The starting design is an antibody Fv modelled against a retrotransposon gag domain-containing protein from Austropuccinia psidii MF-1, of which the sequence here may be a single domain.

Target: MDIQNESLSSEKEALKQLPEPSSWPKFSRTGEYDHMELIDYIYGLFIYVPSISDYWITARLNKAFKGHASIWYTKMKQIHGRRNWPWWKSEIIKEDSKGTWI

Starting design: VH: QVQLLQSGAELVRPGSSVKISCKASGYLFRSDVIHWVKQRPGQGLEWIGQISASGRLDHYNGNFRDKATLTADKSSSTAYMHLSSLTSEDSAVYFCARATRERYYMYYWGQGTLVTVSA VL: DIQMTQSPASLSVSVGETVTITCRASENISDYFIWYQQKQGKSPQLLVYAASNLVDGVPSRFSGSGSGTQYSLKINSLQSEDFGSYYCQHYLNNPRTFGAGTKLEIK

This is the structural model for those sequences.
Amino acid sequence: MDIQNESLSSEKEALKQLPEPSSWPKFSRTGEYDHMELIDYIYGLFIYVPSISDYWITARLNKAFKGHASIWYTKMKQIHGRRNWPWWKSEIIKEDSKGTWI
Amino acid sequence: QVQLLQSGAELVRPGSSVKISCKASGYLFRSDVIHWVKQRPGQGLEWIGQISASGRLDHYNGNFRDKATLTADKSSSTAYMHLSSLTSEDSAVYFCARATRERYYMYYWGQGTLVTVSA
Amino acid sequence: DIQMTQSPASLSVSVGETVTITCRASENISDYFIWYQQKQGKSPQLLVYAASNLVDGVPSRFSGSGSGTQYSLKINSLQSEDFGSYYCQHYLNNPRTFGAGTKLEIK
């Protein structure tokens, strides 16, 4: 995990207050946890600790995906590199509108 | 119009429990975080904790960890606070307040719920 | 936890005077800072967010200022409707904490 851009001590304290990324609900297109619930959960993290940096969340977004969605996520990160949360939200919505996650 | 409507006043005995509701209207209760705040008569404000609309994220003030339990029901757009083992120290007005993806602070407030614990 | 030290605890002043209420955070809160006004028997009302931004509808005689650990609320030319209690609060992280409050009373 690339966390070289962790910010000042106040953000380090904010990091301690979030759920461990490994415990985040994982989106996979199957089951009742849909793409809008994923989006709502990620926004919830920002509201939960307002000082958390966008990069801290987006650098760990892989922890919010599994199955075919995880494959899609990995490909998108490889192609586009580091992107902020608004960009990822937009791409998640676009991909769901296609009716596929491949 | 966005509103938070809290349940009515409670008069309860020591040792009992109470559950206060906070119902959102005029908007979709999705990404919100609902905060709870205590105010004893003639005293200041004390943050109890917060819970997300999904119920998946919560945080408690350590002083309330053994006193308050927060829940949320997205389908009914309602957040709840359960207070247990009530004593006279729990007699207060309790407010709910809403933070959103646009405003990460307590912007919209409920009208408050008076809880009176009396022997 | 971040402590918010608010002063003064009370003020007795006349209509038309200018007052300043201060709040010190125990650590840098980077403008994640709010002022509330509370009238007797009512919910707190947001006056200022992000240290210096007035909420729509708040009279321009109110102004918030400060940064880092030191924040102030100034009320110019006090009006009769401005009497009540004022609270500062940080929203940097958890727990959220409030100052102890300032009761603004008519002299």

Numbering runs sequentially along each chain, not by an antibody scheme. Binder residues carry VH or VL, and unprefixed residues belong to the target. All structures and effects on binding are computed, not measured.

The Fv sits over the target helix running through D40 to Y48 and the loop that follows it. VH R30 and VH R101 form salt bridges with D40. VH L57 lies among P19, Y41, G44, L45 and Y48, while VH V33 and VH Y104 meet I47. The light chain covers P50 and S51 in the loop and reaches Q17. Each mutant is built on and compared with the baseline, the best design so far.

The first mutant combines VH Y104R, VL Y32Q and VL N93Q. In the baseline, VH Y104 rests against F46, I47 and P50, VL Y32 against P50 and S51, and VL N93 against Q17. The combination likely disfavors complex formation strongly. No reliable pose emerges. Replacing both rings around P50 with polar side chains may strip away nonpolar packing, though the substitutions cannot be judged separately.

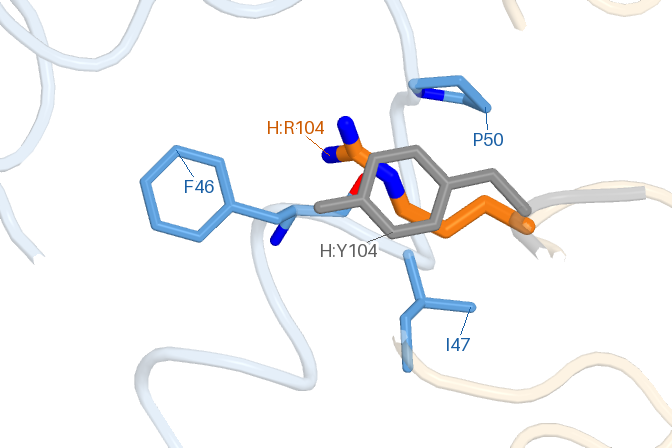
VH Y104R laid onto the baseline pose near F46, I47 and P50, with the old side chain gray, the new one orange and target residues blue. Here and below, any dashes link polar atoms that lie close in one sampled model; the text counts only contacts that most of the models share.

VH Y104E changes only the CDR-H3 tyrosine that covers F46, I47 and P50. It likely makes the Fv a much looser binder than the baseline. The complex cannot be placed with confidence, plausibly because a carboxylate gives up water and gains nothing against this nonpolar patch.

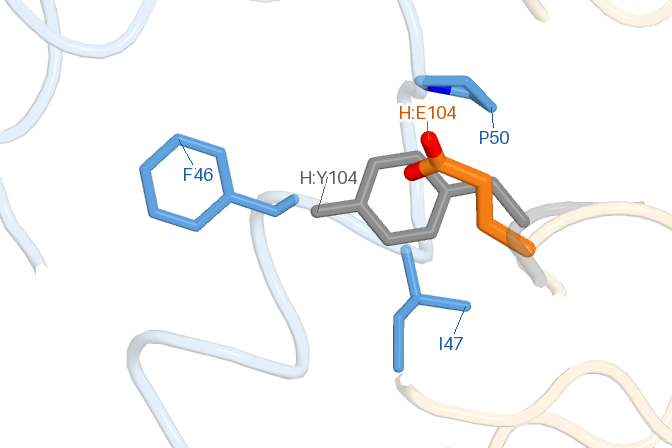
VH Y104E laid onto the baseline pose beside F46, I47 and P50.

VH D58E lengthens a CDR-H2 residue whose backbone hydrogen-bonds to Y48. The mutant's predicted affinity for the target decreases. Its pose is uncertain, and the old contact does not explain the loss, since glutamate offers the same backbone and charge.

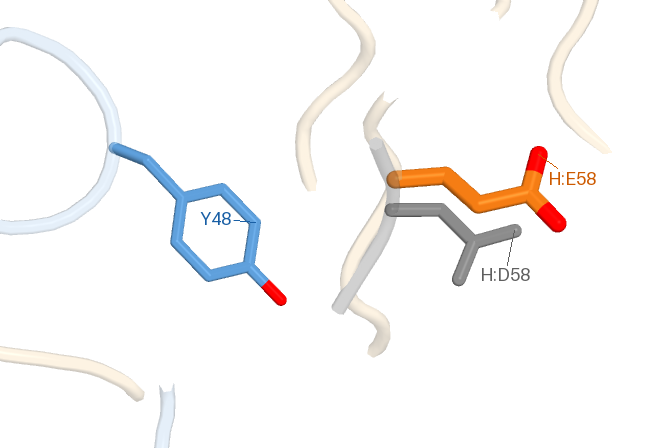
VH D58E beside Y48.

VL Y91R and VL L92F alter neighbors in CDR-L3. VL Y91 leans on P50, and VL L92 touches S51 and hydrogen-bonds to it through the backbone. When it comes to this pair, predicted binding gets much worse. There is no dependable pose to inspect, but a charged arginine is probably a poor substitute for an aromatic face against proline.

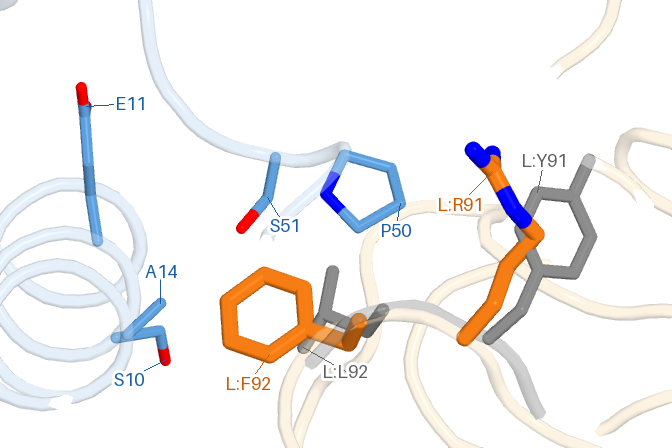
VL L92F and VL Y91R with S10, E11, A14, P50 and S51.

VH L57Y and VH H59E both fall in CDR-H2. The leucine nestles among P19, Y41, G44, L45 and Y48, and the histidine lies against Y48 and hydrogen-bonds to it. Basically, the pair pushes predicted binding sharply downward. The Fv finds no well-defined position. Tyrosine may crowd the leucine's site, and glutamate may cover Y48 poorly, so either could be responsible.

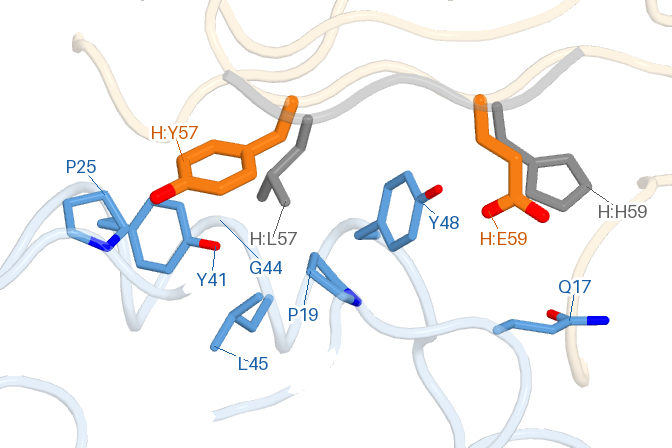
VH L57Y and VH H59E laid onto the baseline pose, with target residues including P19, Y41, L45 and Y48.

The next mutant carries VH R30F, VH R101E and VL N93T. Both arginines pair with D40, and VH R101 also contacts Y43 and sits near the like charge of K89. VL N93 touches Q17. Together these substitutions likely disfavor complex formation by a wide margin. The new contacts cannot be assigned. A glutamate might suit K89, but removing both positive partners of D40 and putting an acid nearby probably costs more.

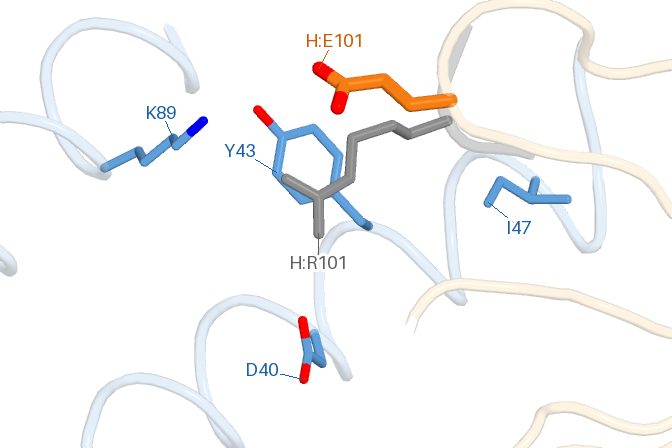
VH R101E laid onto the baseline pose among D40, Y43, I47 and K89.

VH V33F and VL L92F replace the valine on I47 and the leucine on S51. They likely make the Fv a much tighter binder, and both enter the baseline. VH F33 spans G44, I47 and Y48, while VL F92 keeps the backbone hydrogen bonds to S51 and reaches S10. Elsewhere, VL R96 gains a hydrogen bond to the Y48 backbone, and VH H59 loses its bond to Y48. The larger rings seem to fill spare room, although neither can be credited alone. Since VL F92 is accommodated here, VL Y91R is the likelier cause of the earlier CDR-L3 loss.

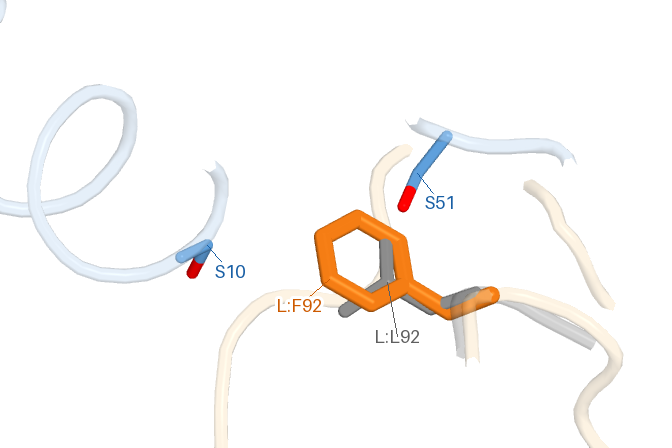
VL L92F beside S10 and S51.

VH L57G removes the side chain lying among P19, Y41, G44, L45 and Y48. This mutant's modelled affinity decreases greatly. Glycine only grazes Y48, and neighboring VH R56 lets go of P25 and Y41. Around Y48, VH Q50 trades a hydrogen bond for packing and VH H59 regains its hydrogen bond. The leucine appears both to bury nonpolar surface and to steady its loop.

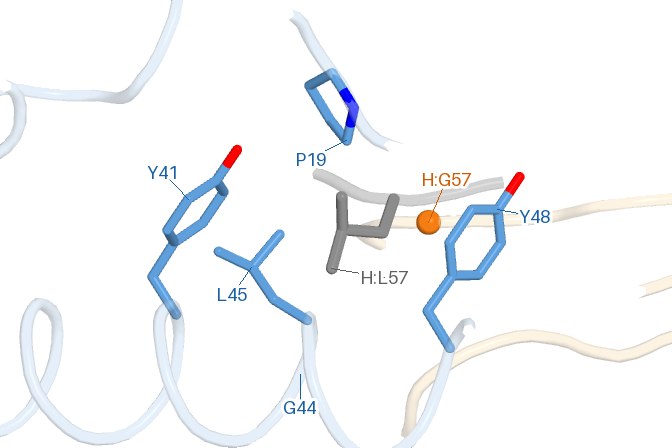
VH L57G among P19, Y41, G44, L45 and Y48.

VH Y104V puts a small branched residue in place of the tyrosine on F46, I47 and P50. Here, predicted binding to the target gets better, and the valine joins the baseline. It keeps I47 and P50 but gives up F46, while VH Q50 gains packing against Y48. Given the results with glutamate and arginine, nonpolar character seems to matter more at this position than size or reach.

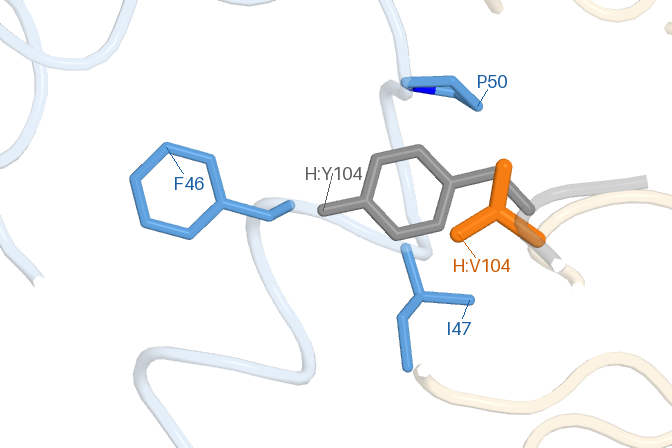
VH Y104V with F46, I47 and P50.

VH R30K, VH F33I and VH D58S come together. In the baseline, the arginine touches E37 and forms a salt bridge with D40, the phenylalanine covers G44, I47 and Y48, and the aspartate's backbone bonds to Y48. The set pushes expected binding steeply downward. VH K30 moves the salt bridge to E37, VH I33 falls short of G44, and VL R96 loses its hydrogen bond to the Y48 backbone. VH S58 keeps the backbone bond. Lost pairing with D40 and thinner coverage of the helix are both plausible causes.

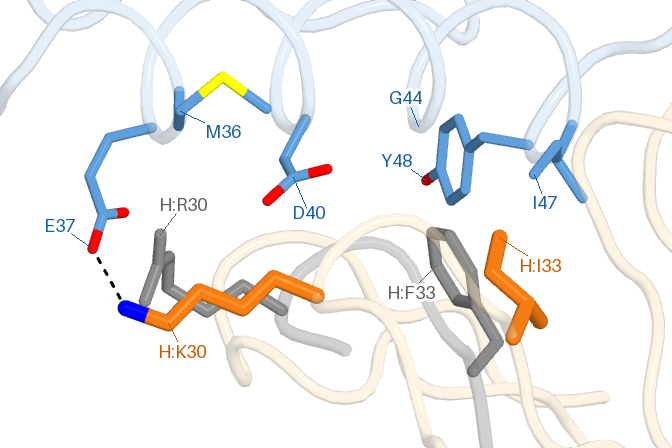
VH F33I and VH R30K with M36, E37, D40, G44, I47 and Y48.

VH R30Y and VL Y91R replace the arginine beside E37 and D40 and the tyrosine on P50. The pair likely disfavors complex formation heavily. No trustworthy pose results. Each change looks mismatched, as an acidic patch loses a positive partner while a nonpolar proline is offered one, but their shares are unknown.

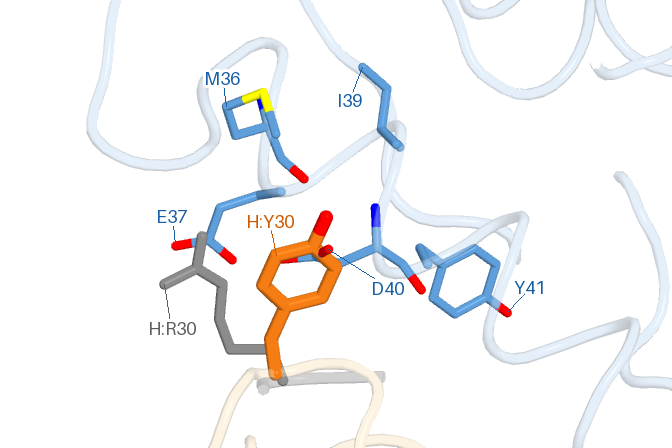
VH R30Y laid onto the baseline pose near M36, E37, I39, D40 and Y41.

VH D58L and VH V104P change the residue whose backbone bonds to Y48 and the valine on I47 and P50. They likely make the Fv neither appreciably tighter nor looser, so the baseline stands. Both new residues keep the old contacts, but VH R101 loses its salt bridge with D40. The substitutions may each be near neutral, or a gain may offset that loss.

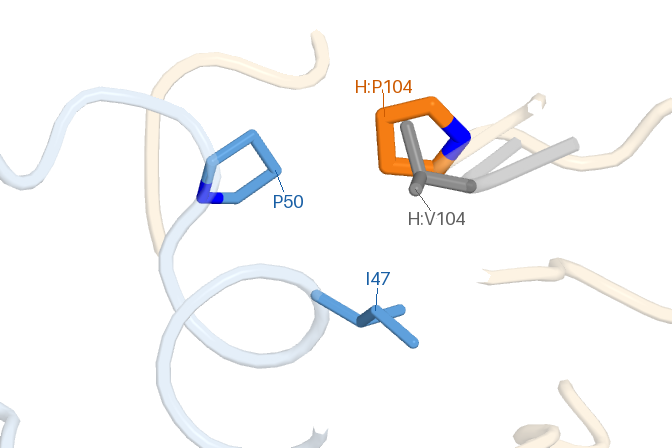
VH V104P beside I47 and P50.

Another mutant joins VH V104P to VH F29R and VH D58I. VH F29 has no persistent target contact, VH D58 bonds to Y48 through its backbone, and VH V104 meets I47 and P50. Computed affinity for the target increases, and all three substitutions pass into the baseline. VH R29 likewise makes no lasting contact, and the other two preserve what was there. This time the salt bridge from VH R101 to D40 survives. Direct contacts do not explain the gain, which could reflect loop shape and cannot be assigned to one substitution.

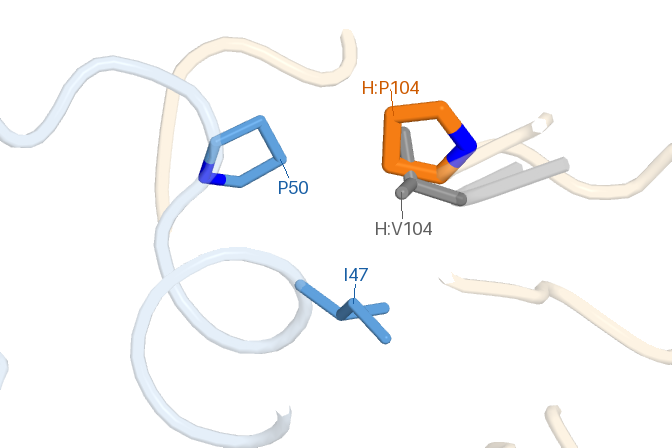
VH V104P in the triple mutant, with I47 and P50.

VL Y91I exchanges the ring on P50 for a branched aliphatic side chain. With this substitution, predicted binding gets much worse. The pose shifts, and the isoleucine meets I47 instead of P50. VL F92 loses its backbone-to-backbone hydrogen bond with S51, and VH R56 leaves P25. Being nonpolar is apparently not enough here: the flat ring on P50 may keep the Fv in register, which also fits both mutants containing VL Y91R.

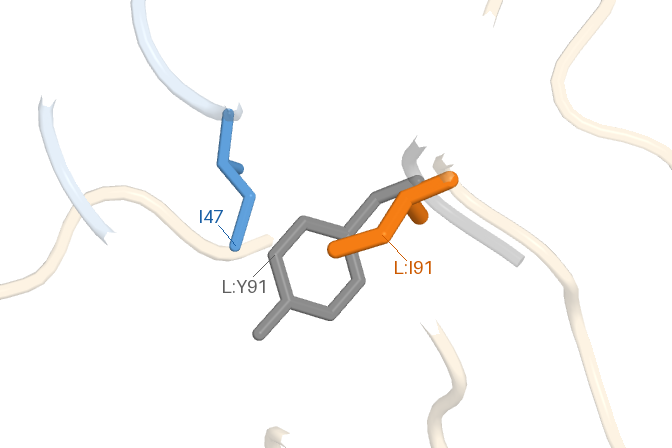
VL Y91I beside I47, with the old binder laid onto the new pose.

VH I58Y and VH A99P replace the isoleucine backbone-bonded to Y48 and a CDR-H3 alanine that just brushes I47. Basically, the two push modelled binding downward. Both contacts persist, but the Fv shifts. VH R30 gives up its packing on E37 and D40 and moves its salt bridge from D40 to E37, while VH S31 gains hydrogen bonds with D40. A similar switch accompanies the loss in the VH R30K mutant, suggesting that D40 is the better partner. Which substitution moves the pose is unresolved.

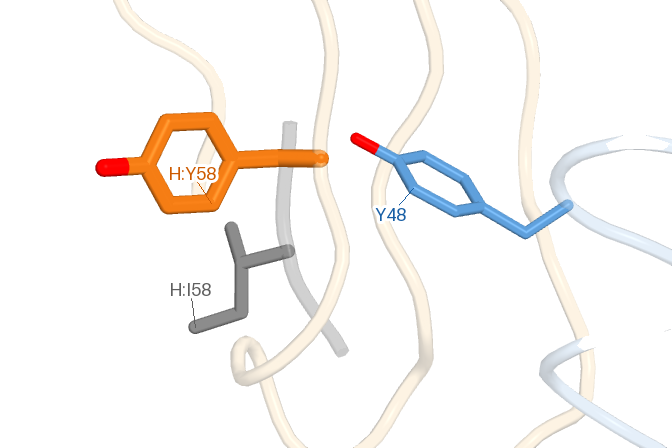
VH I58Y beside Y48.

VH F33M swaps the ring over G44, I47 and Y48 for a flexible thioether. It likely leaves complex formation essentially unaffected, and the baseline keeps phenylalanine. Methionine reaches the same residues, so this site seems to need nonpolar reach more than aromaticity.

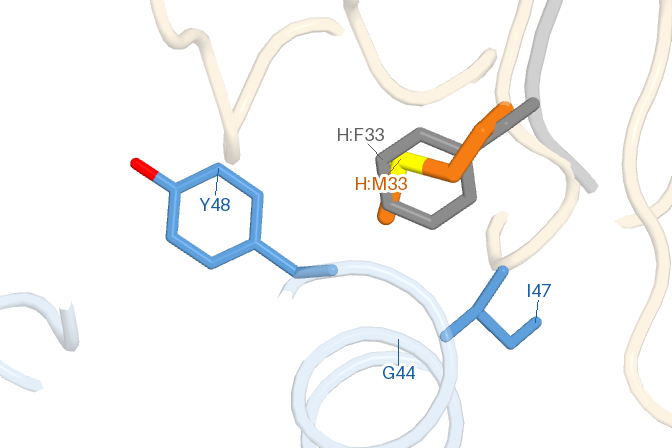
VH F33M with G44, I47 and Y48.

The best design overall carries VH F29R, VH V33F, VH D58I, VH Y104P and VL L92F. It is predicted to bind far better than the starting design, and its interface is modelled with confidence.

Final design: VH: QVQLLQSGAELVRPGSSVKISCKASGYLRRSDFIHWVKQRPGQGLEWIGQISASGRLIHYNGNFRDKATLTADKSSSTAYMHLSSLTSEDSAVYFCARATRERPYMYYWGQGTLVTVSA VL: DIQMTQSPASLSVSVGETVTITCRASENISDYFIWYQQKQGKSPQLLVYAASNLVDGVPSRFSGSGSGTQYSLKINSLQSEDFGSYYCQHYFNNPRTFGAGTKLEIK

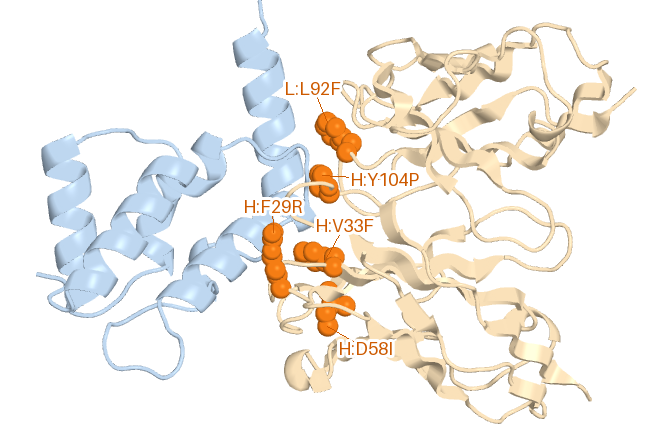
The whole final complex, with the target pale blue, the binder pale orange and side chains that differ from the start as orange spheres.

The predictions favor a binder that covers the nonpolar stretch from G44 to P50 and supplies positive charge to D40. On the helix, that means leucine at VH 57 and a long nonpolar side chain, phenylalanine or methionine, at VH 33. Arginines at VH 30 and VH 101 serve D40, although they are only ever replaced alongside other residues. Around P50, the preferred arrangement is tyrosine at VL 91 and a compact nonpolar residue, valine or proline, at VH 104, with VL Y32 alongside. VL 92 and VH 58 hydrogen-bond through their backbones to S51 and Y48, respectively, and the support for phenylalanine and isoleucine there comes only from combinations, as it does for arginine at VH 29.

The predictions argue against charged side chains facing I47 and P50, glutamate at VH 58, emptying the VH 57 site, removing the ring at VL 91, and changes that draw the VH 30 salt bridge away from D40.